Fitting a nanobody to a helix and loop of ribosomal protein bS6

A protein surface that mixes oily side chains with charges and exposed backbone poses a double problem. A binder must cover the nonpolar parts while replacing the hydrogen bonds that the polar parts would otherwise make with water. Such a site lies on small ribosomal subunit protein bS6 from Chloroflexota, and the binder here is a nanobody. Every structure and effect described is computed, with outcomes reflecting how a predictive model rates the interface.

Target: MASNSVKEGPKVEDKQLRDYELVFIVSPEVGEEALEAIVGSVKQFITDKGGVISDEERWGKRRLAYPIKRFREGNYVLTRFKMKPAWSKELEANLKIAEGILRHLLVRLDS

Starting nanobody: QVQLQESGGGLVQAGGSLRLSCAASGNTSSFNGMGWYRQAPGKEREFVAAINSSGRTSYADSVKGRFTISRDNAKNTVYLQMNSLKPEDTAVYYCASVFGTYWGQGTQVTVSS

Predicted starting complex, target first:
């Protein structure tokens, strides 16, 4: 027991799954197969970290609030999921550089 | 299948420089982007830097200004130039595809004072 105890010291991270909402916008120039691959990769990242996908919505092609590069529209995908907060920075870093993702917003929803 | 192979790790004195390479082989035409992660003993793996096929980059705050990621698309190779190294940069450095679909085996970087 004592030899297997987890030390809680300065590494004070929330280890419970928390509720998140992720909206990301995919370039209108990617094809359907590439769109599905992007969405699948995001979901797999979440589940590989022990997260659980709660819901997914495809809002389809919508006008952007302002242009990104030359695009005035994009394919909106909403994913609701549970994940440990420790992985949120890594998820954001991957979303920032993922080919074909124009913009994202990750929001933690718990009270 | 894609294989990622890191090289360039080693022992270096604080203040020194090191360049890591990550060569991708196999079906590399499907790569979206590649990056570097590191894990020090007793710590969780952390993001370091990433670059996509068009050259867009992202860096962790702890390495900004000291590390530079670059890419040679003809060689399917990504580089991490690490300057002004500190003992806290000591870790195993992993190359990985975006979202962690593929991982290398890691290369040790040890920075001594």
């Amino acid at each position: 027991m004592a030899s297997n105890s987890v030390k809680e010291g300065p590494k004070v991270e929330d280890k419970q799954l928390r509720d998140y909402e992720l909206v990301f916008i995919v370039s209108p120039e990617v094809g359907e197969e590439a769109l599905e691959a992007i969405v699948g990769s995001v979901k797999q990242f979440i589940t590989d970290k022990g997260g659980v996908i709660s819901d997914e919505e495809r809002w389809g092609k919508r006008r952007l609030a302002y242009p990104i590069k030359r695009f005035r529209e994009g394919n909106y995908v909403l994913t609701r999921f549970k994940m440990k907060p420790a992985w949120s920075k890594e998820l954001e870093a991957n979303l920032k550089i993922a080919e074909g993702i124009l913009r994202h917003l990750l929001v933690r929803l718990d009270s | 299948q894609v294989q990622l192979q890191e090289s360039g790790g080693g022992l270096v004195q604080a203040g020194g420089s090191l360049r890591l390479s990550c060569a991708a082989s196999g079906n590399t035409s499907s790569f979206n982007g590649m990056g570097w992660y590191r894990q020090a003993p007793g710590k969780e793996r952390e993001f370091v830097a990433a670059i996509n096929s068009s050259g867009r980059t992202s860096y962790a705050d702890s390495v900004k200004g000291r590390f530079t990621i670059s890419r040679d698309n003809a060689k399917n190779t990504v580089y991490l130039q690490m300057n002004s190294l500190k003992p806290e940069d000591t870790a195993v450095y992993y190359c990985a595809s975006v979202f962690g679909t593929y991982w290398g085996q890691g290369t040790q970087v040890t920075v001594s004072s």

Numbering is sequential along each chain and follows no antibody convention. At the start, the binder's F99, in CDR3, lies against target S41, V42, F45, N94, L95 and A98, with binder V98 alongside. CDR2 meets target K96, I97 and E99, while framework residues Y37 and F47 reach target E90, N94 and A93. All mutations are in the binder, and each design is compared with the baseline, the best design up to that point.

The first design changes S to R at position 54 and T to D at position 57, and it outperforms the starting nanobody in silico. Both original CDR2 residues only graze the target. R54 now hydrogen bonds through its backbone to target E99, despite lying near the like charge of target K69, and the D57 backbone bonds to target K96. Either mutation could be responsible, and both enter the baseline.

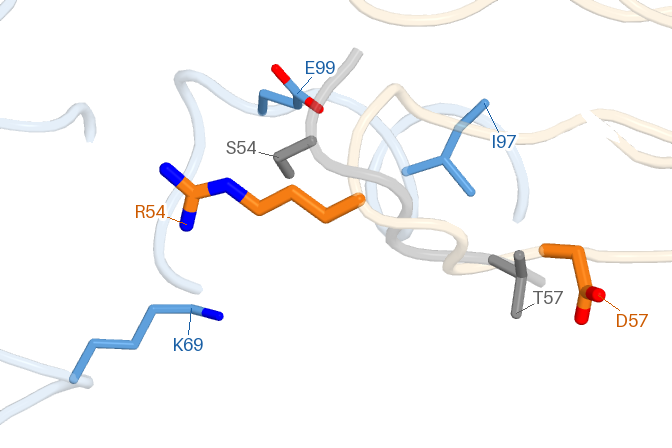
S to R at 54 and T to D at 57 near target K69, I97 and E99, with old side chains gray, new ones orange and target residues blue. In every panel, a dashed line is a polar contact in that particular model; the discussion ignores those that don't recur across predictions.

With F to P at position 99, the design underperforms by a wide margin. The phenylalanine covers the target's nonpolar patch and makes a backbone hydrogen bond to target N94, whereas the variant has no reliable modelled placement. Proline lacks both the broad ring and a backbone NH, and either loss could matter.

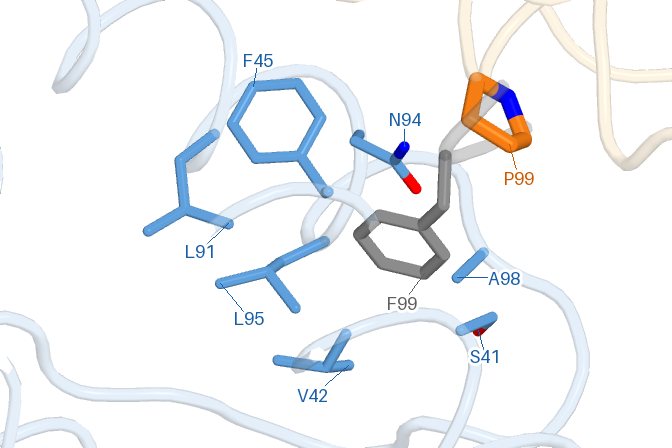
F to P at 99, with target V42, F45, N94 and L95.

A to G at position 50 outperforms the baseline and is kept. The CDR2 alanine rests on target I97, which glycine hardly reaches, and binder N52 loses its hydrogen bond to the I97 backbone. These contacts do not explain the gain, though the extra room or flexibility may help the loop settle.

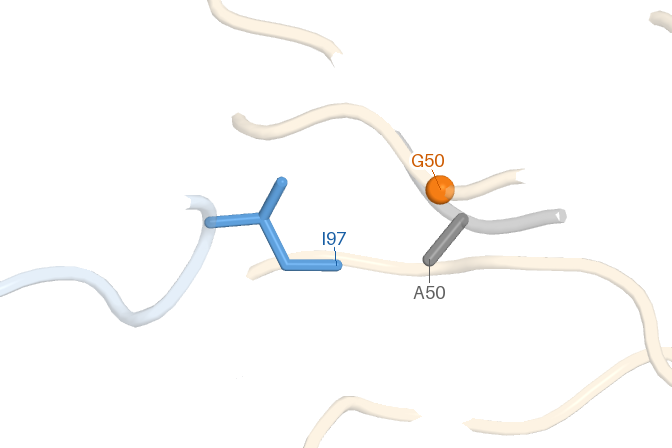
A to G at 50, beside target I97.

Next come N to K at position 32 and M to R at position 34, a CDR1 pair that outperforms in silico and is carried forward. K32 touches target E99 less than asparagine does, and R34, like methionine, only brushes target I97. The benefit may be indirect, since the backbone of binder G33 gains a hydrogen bond to target E99 and binder R56 gains one to the target K96 backbone.

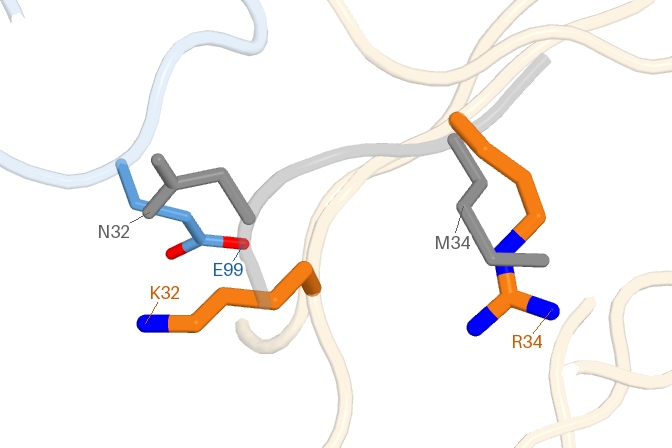
N to K at 32 and M to R at 34, near target E99.

Changing F to H at position 99 makes the design underperform badly. Histidine keeps only a slight touch on target S41, giving up the rest of the patch and the bond to N94. Its smaller, more polar ring appears to be a poor match for this oily surface.

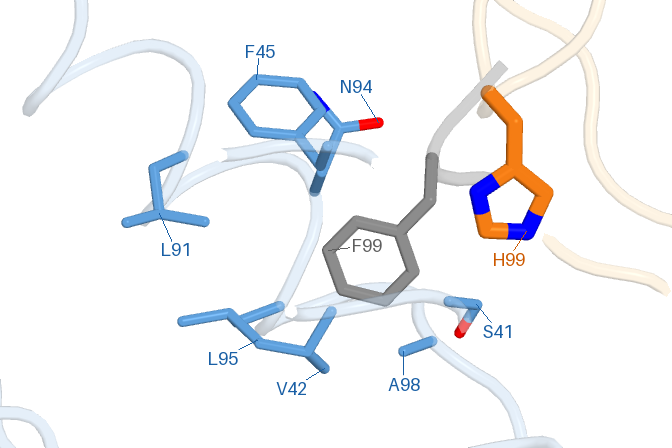
F to H at 99, with target S41, V42, F45 and L95.

N to R at position 52 with S to L at position 53 also underperforms heavily. R52 adds hydrogen bonds to the backbone of target K96, A98 and I101, but leucine cannot make the serine hydroxyl's bond to target E99. Binder G33, Y37 and R56 lose bonds too, suggesting that the bulkier pair disturbs the surrounding fit.

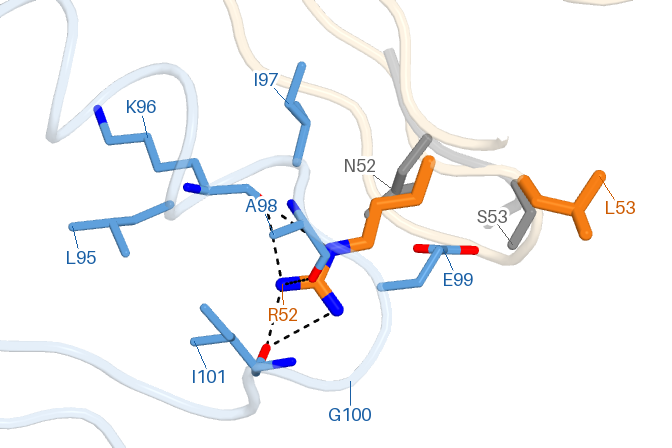
N to R at 52 and S to L at 53, along target L95 to I101.

On its own, N to H at position 52 underperforms the baseline. Histidine lies on target I97 as asparagine does, but the backbones of binder G33 and S53 lose their bonds to target E99. The ring may be too large to let its neighbors sit closely.

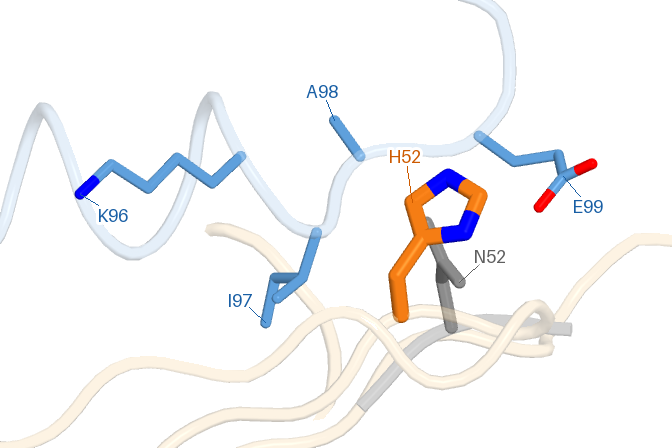
N to H at 52, beside target K96 to E99.

The following design combines G to D at position 33, I to W at position 51 and S to D at position 53, and it underperforms severely. No dependable complex is predicted. G33 and S53 both bond to target E99 in the baseline, so aspartates there plausibly meet repulsion. The large tryptophan, replacing a residue that just grazes target I97, may also contribute.

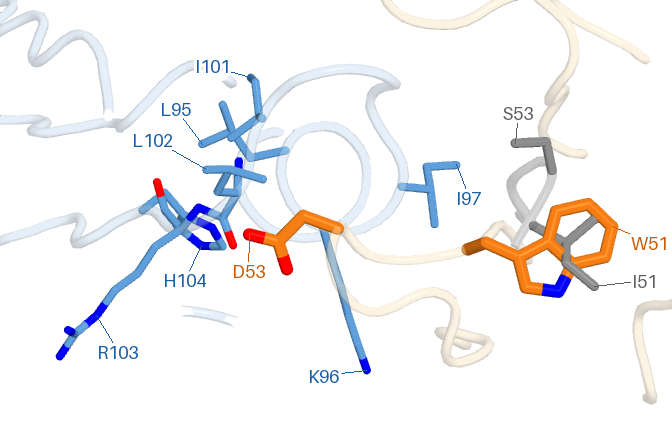
S to D at 53 and I to W at 51, laid onto the earlier pose near target L95 to I97 and I101 to H104.

R to T at position 56 performs on a par with the baseline, which stays in place. Threonine still lies against target K96 but drops arginine's hydrogen bond to that residue's backbone, so the bond seems dispensable.

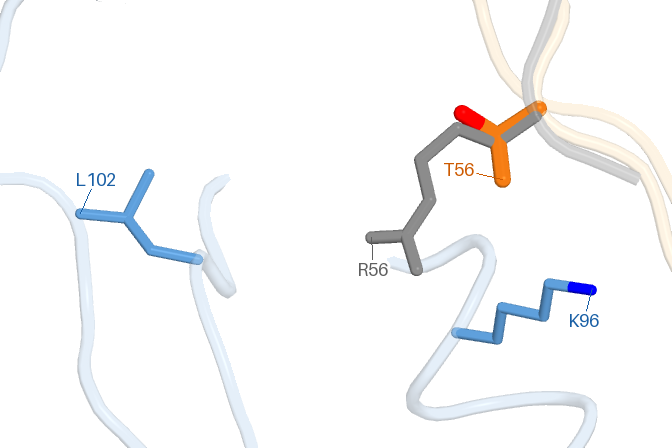
R to T at 56, with target K96 and L102.

Replacing K with I at position 32 likewise makes little difference and is not kept. Lysine only skims target E99, and isoleucine finds no lasting partner. The bonds from binder G33 to target E99 and binder Y37 to target E90 vanish at no evident cost.

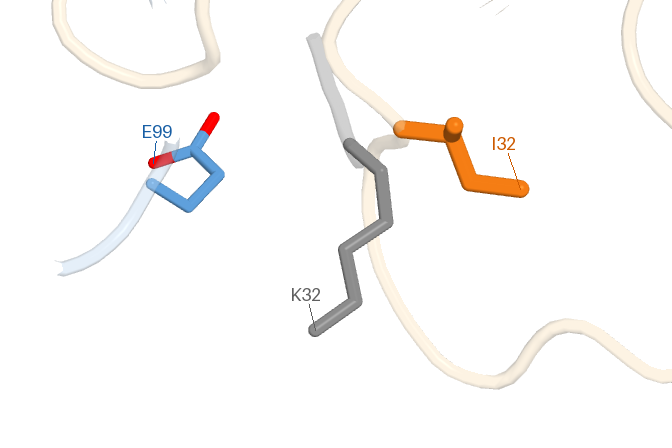
K to I at 32, near target E99.

R to S at position 34, together with F to N at position 99, underperforms by a large margin. Neither new residue keeps steady contact with the target. Because R34 contributes little directly, the missing phenylalanine is the likelier cause, although this design does not separate them.

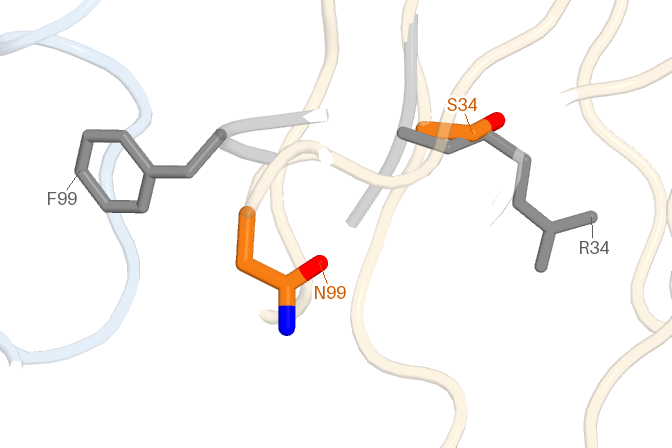
F to N at 99 and R to S at 34, with the old binder laid onto the new pose and no target residue close enough to draw.

A design with I to V at position 51 and R to W at position 56 underperforms in silico. Valine grazes target I97 as isoleucine does, while tryptophan leaves target K96 for K69. The backbone bond from binder D57 to target K96 also goes, so CDR2 may be losing its seat there.

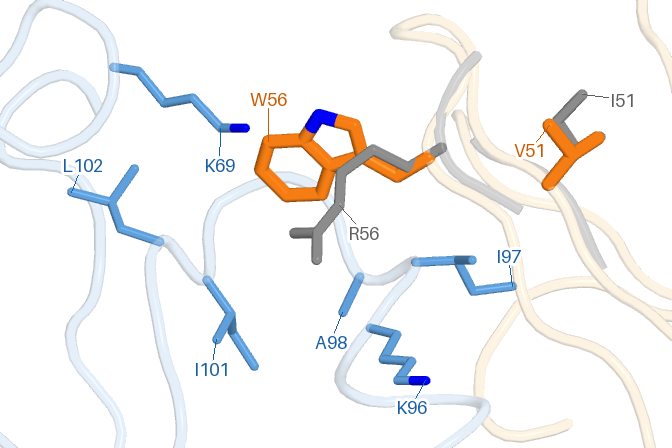
R to W at 56 and I to V at 51, with target K69, K96 and I97.

G to A at position 50 and D to T at position 57 restore the starting residues, and the result greatly underperforms the baseline. Alanine, like glycine, scarcely meets target I97, while threonine loses the backbone bond to target K96. This agrees with the earlier gains, though each position's share is unclear.

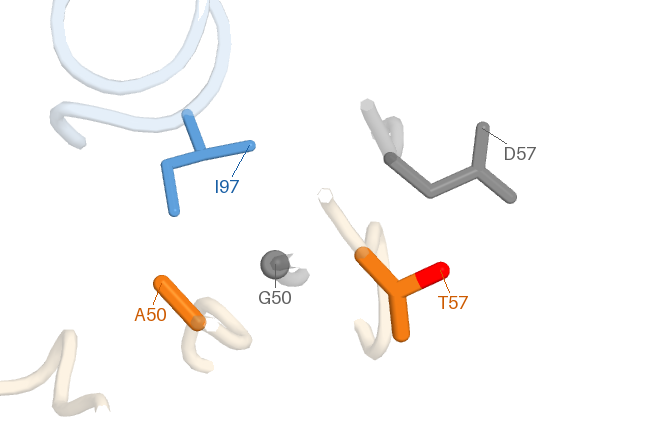
D to T at 57 and G to A at 50, near target I97.

Combining G to A at position 50 and D to T at position 57 with F to M at position 99 again underperforms drastically. This time no trustworthy pose emerges. Flexible methionine may cover the patch less well than a flat ring, but the other two mutations already incur a large penalty.

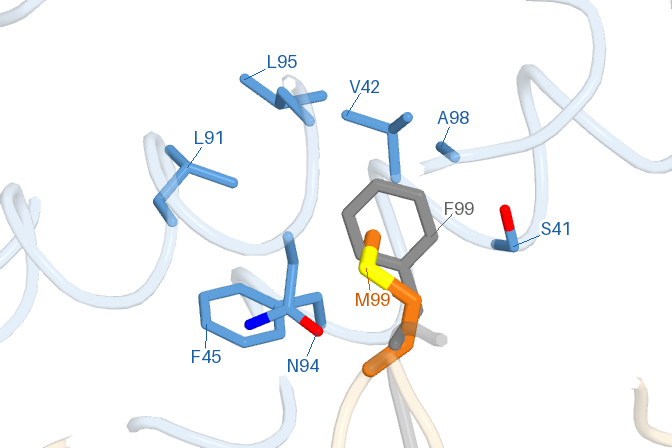
F to M at 99, with target V42, F45, L91 and L95.

S to L at position 58 underperforms the baseline. Leucine extends this CDR2 position's reach from target A93 to K96 as well, but the bonds from binder D57 to target K96 and binder Y37 to target E90 are lost. In this setting the larger side chain may crowd its neighbors.

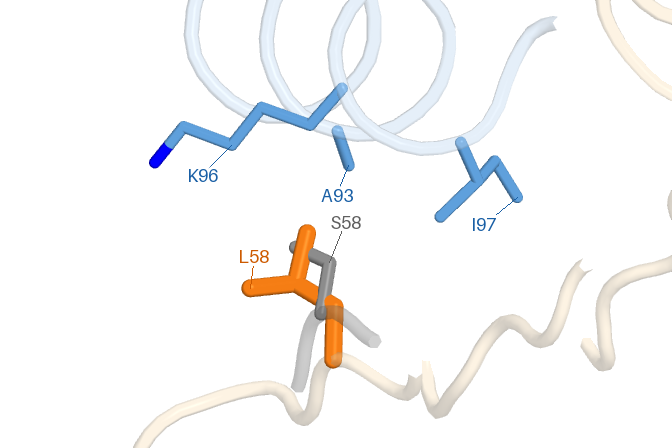
S to L at 58, with target A93, K96 and I97.

With G to K at position 33, the design underperforms sharply and has no credible predicted pose. Glycine's backbone bonds to target E99, and although lysine offers a complementary charge, there may be no room for it. Crowding would also fit the earlier design carrying aspartate here.

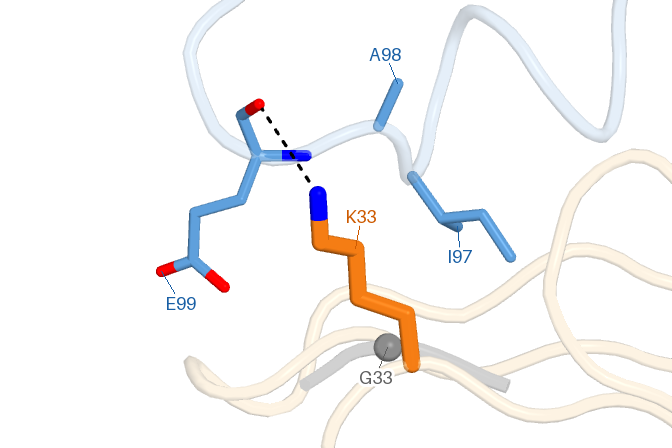
G to K at 33, near target I97, A98 and E99.

F to M at position 31, K to L at position 32 and S to L at position 58 together outperform the baseline, and all are kept. The binder shifts on the target. Where F31 and K32 only skim target E99, M31 makes no steady contact, but L32 nestles against target I38 and A98 and pairs backbone to backbone with E99. L58 now covers target A93, K96 and I97. Binder R54 gains a salt bridge to target E99 and binder F99 reaches target I101, while G33, Y37 and S53 each give up a hydrogen bond. Since L58 alone underperforms, the gain appears to require one or both CDR1 mutations.

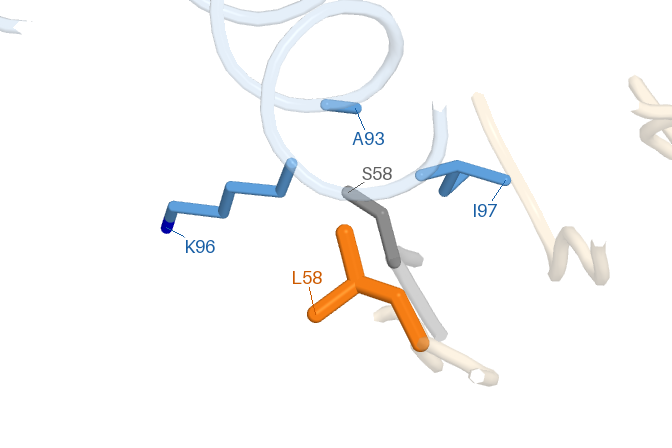
S to L at 58, against target A93, K96 and I97.

S to N at position 53 with L to D at position 58 roughly matches the baseline and is not adopted. Asparagine loses serine's hydrogen bond to target E99. Aspartate gives up contact with target A93 and I97 but forms a salt bridge to target K96, which may compensate.

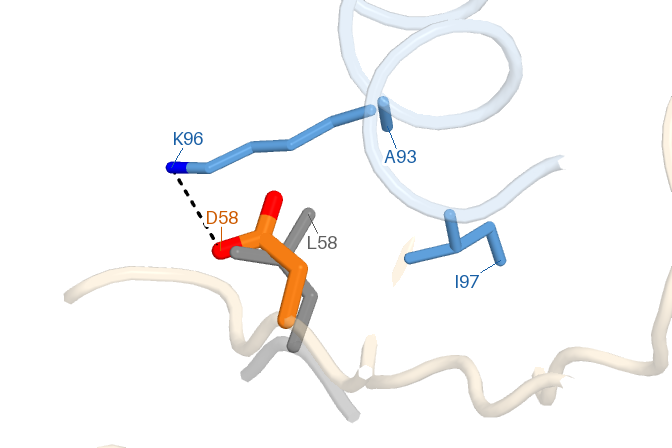
L to D at 58, with target A93, K96 and I97.

The best design overall carries M31, L32, R34, G50, R54, D57 and L58. It far outperforms the starting nanobody in silico, and its interface is predicted with confidence.

Final nanobody: QVQLQESGGGLVQAGGSLRLSCAASGNTSSMLGRGWYRQAPGKEREFVAGINSRGRDLYADSVKGRFTISRDNAKNTVYLQMNSLKPEDTAVYYCASVFGTYWGQGTQVTVSS

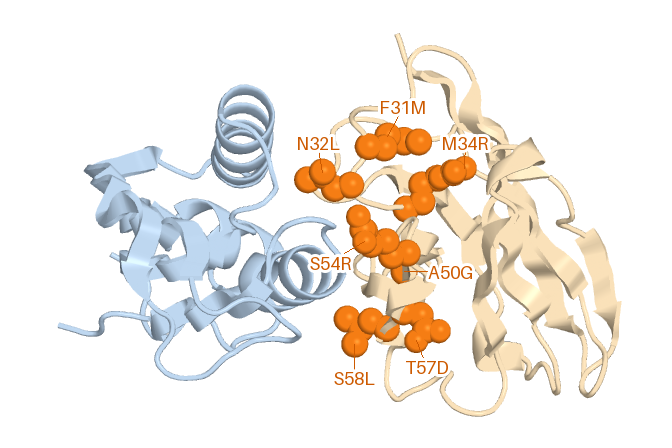
The final complex, with the target pale blue, the binder pale orange and side chains that differ from the start as orange spheres.

Against this target, the predictions favor phenylalanine at binder position 99, covering target V42, F45, L91, L95, A98 and I101 and bonding through its backbone to N94. Every design that replaces it falls far behind. Binder V98, F47 and L32 extend the nonpolar contact, and the untested framework residues Y37 and R45 supply a hydrogen bond to target N94 and a salt bridge to target E90.

Along target K96 to E99, the predictions favor a close fit, with glycine at binder positions 33 and 50, compact asparagine at 52, aspartate at 57, and serine at 53 and arginine at 54 facing E99. Position 56 tolerates threonine, and once CDR1 carries M31 and L32, position 58 accommodates leucine or, alongside N53, aspartate. They disfavor proline or polar residues at 99, charged side chains at 33 and added bulk at 52.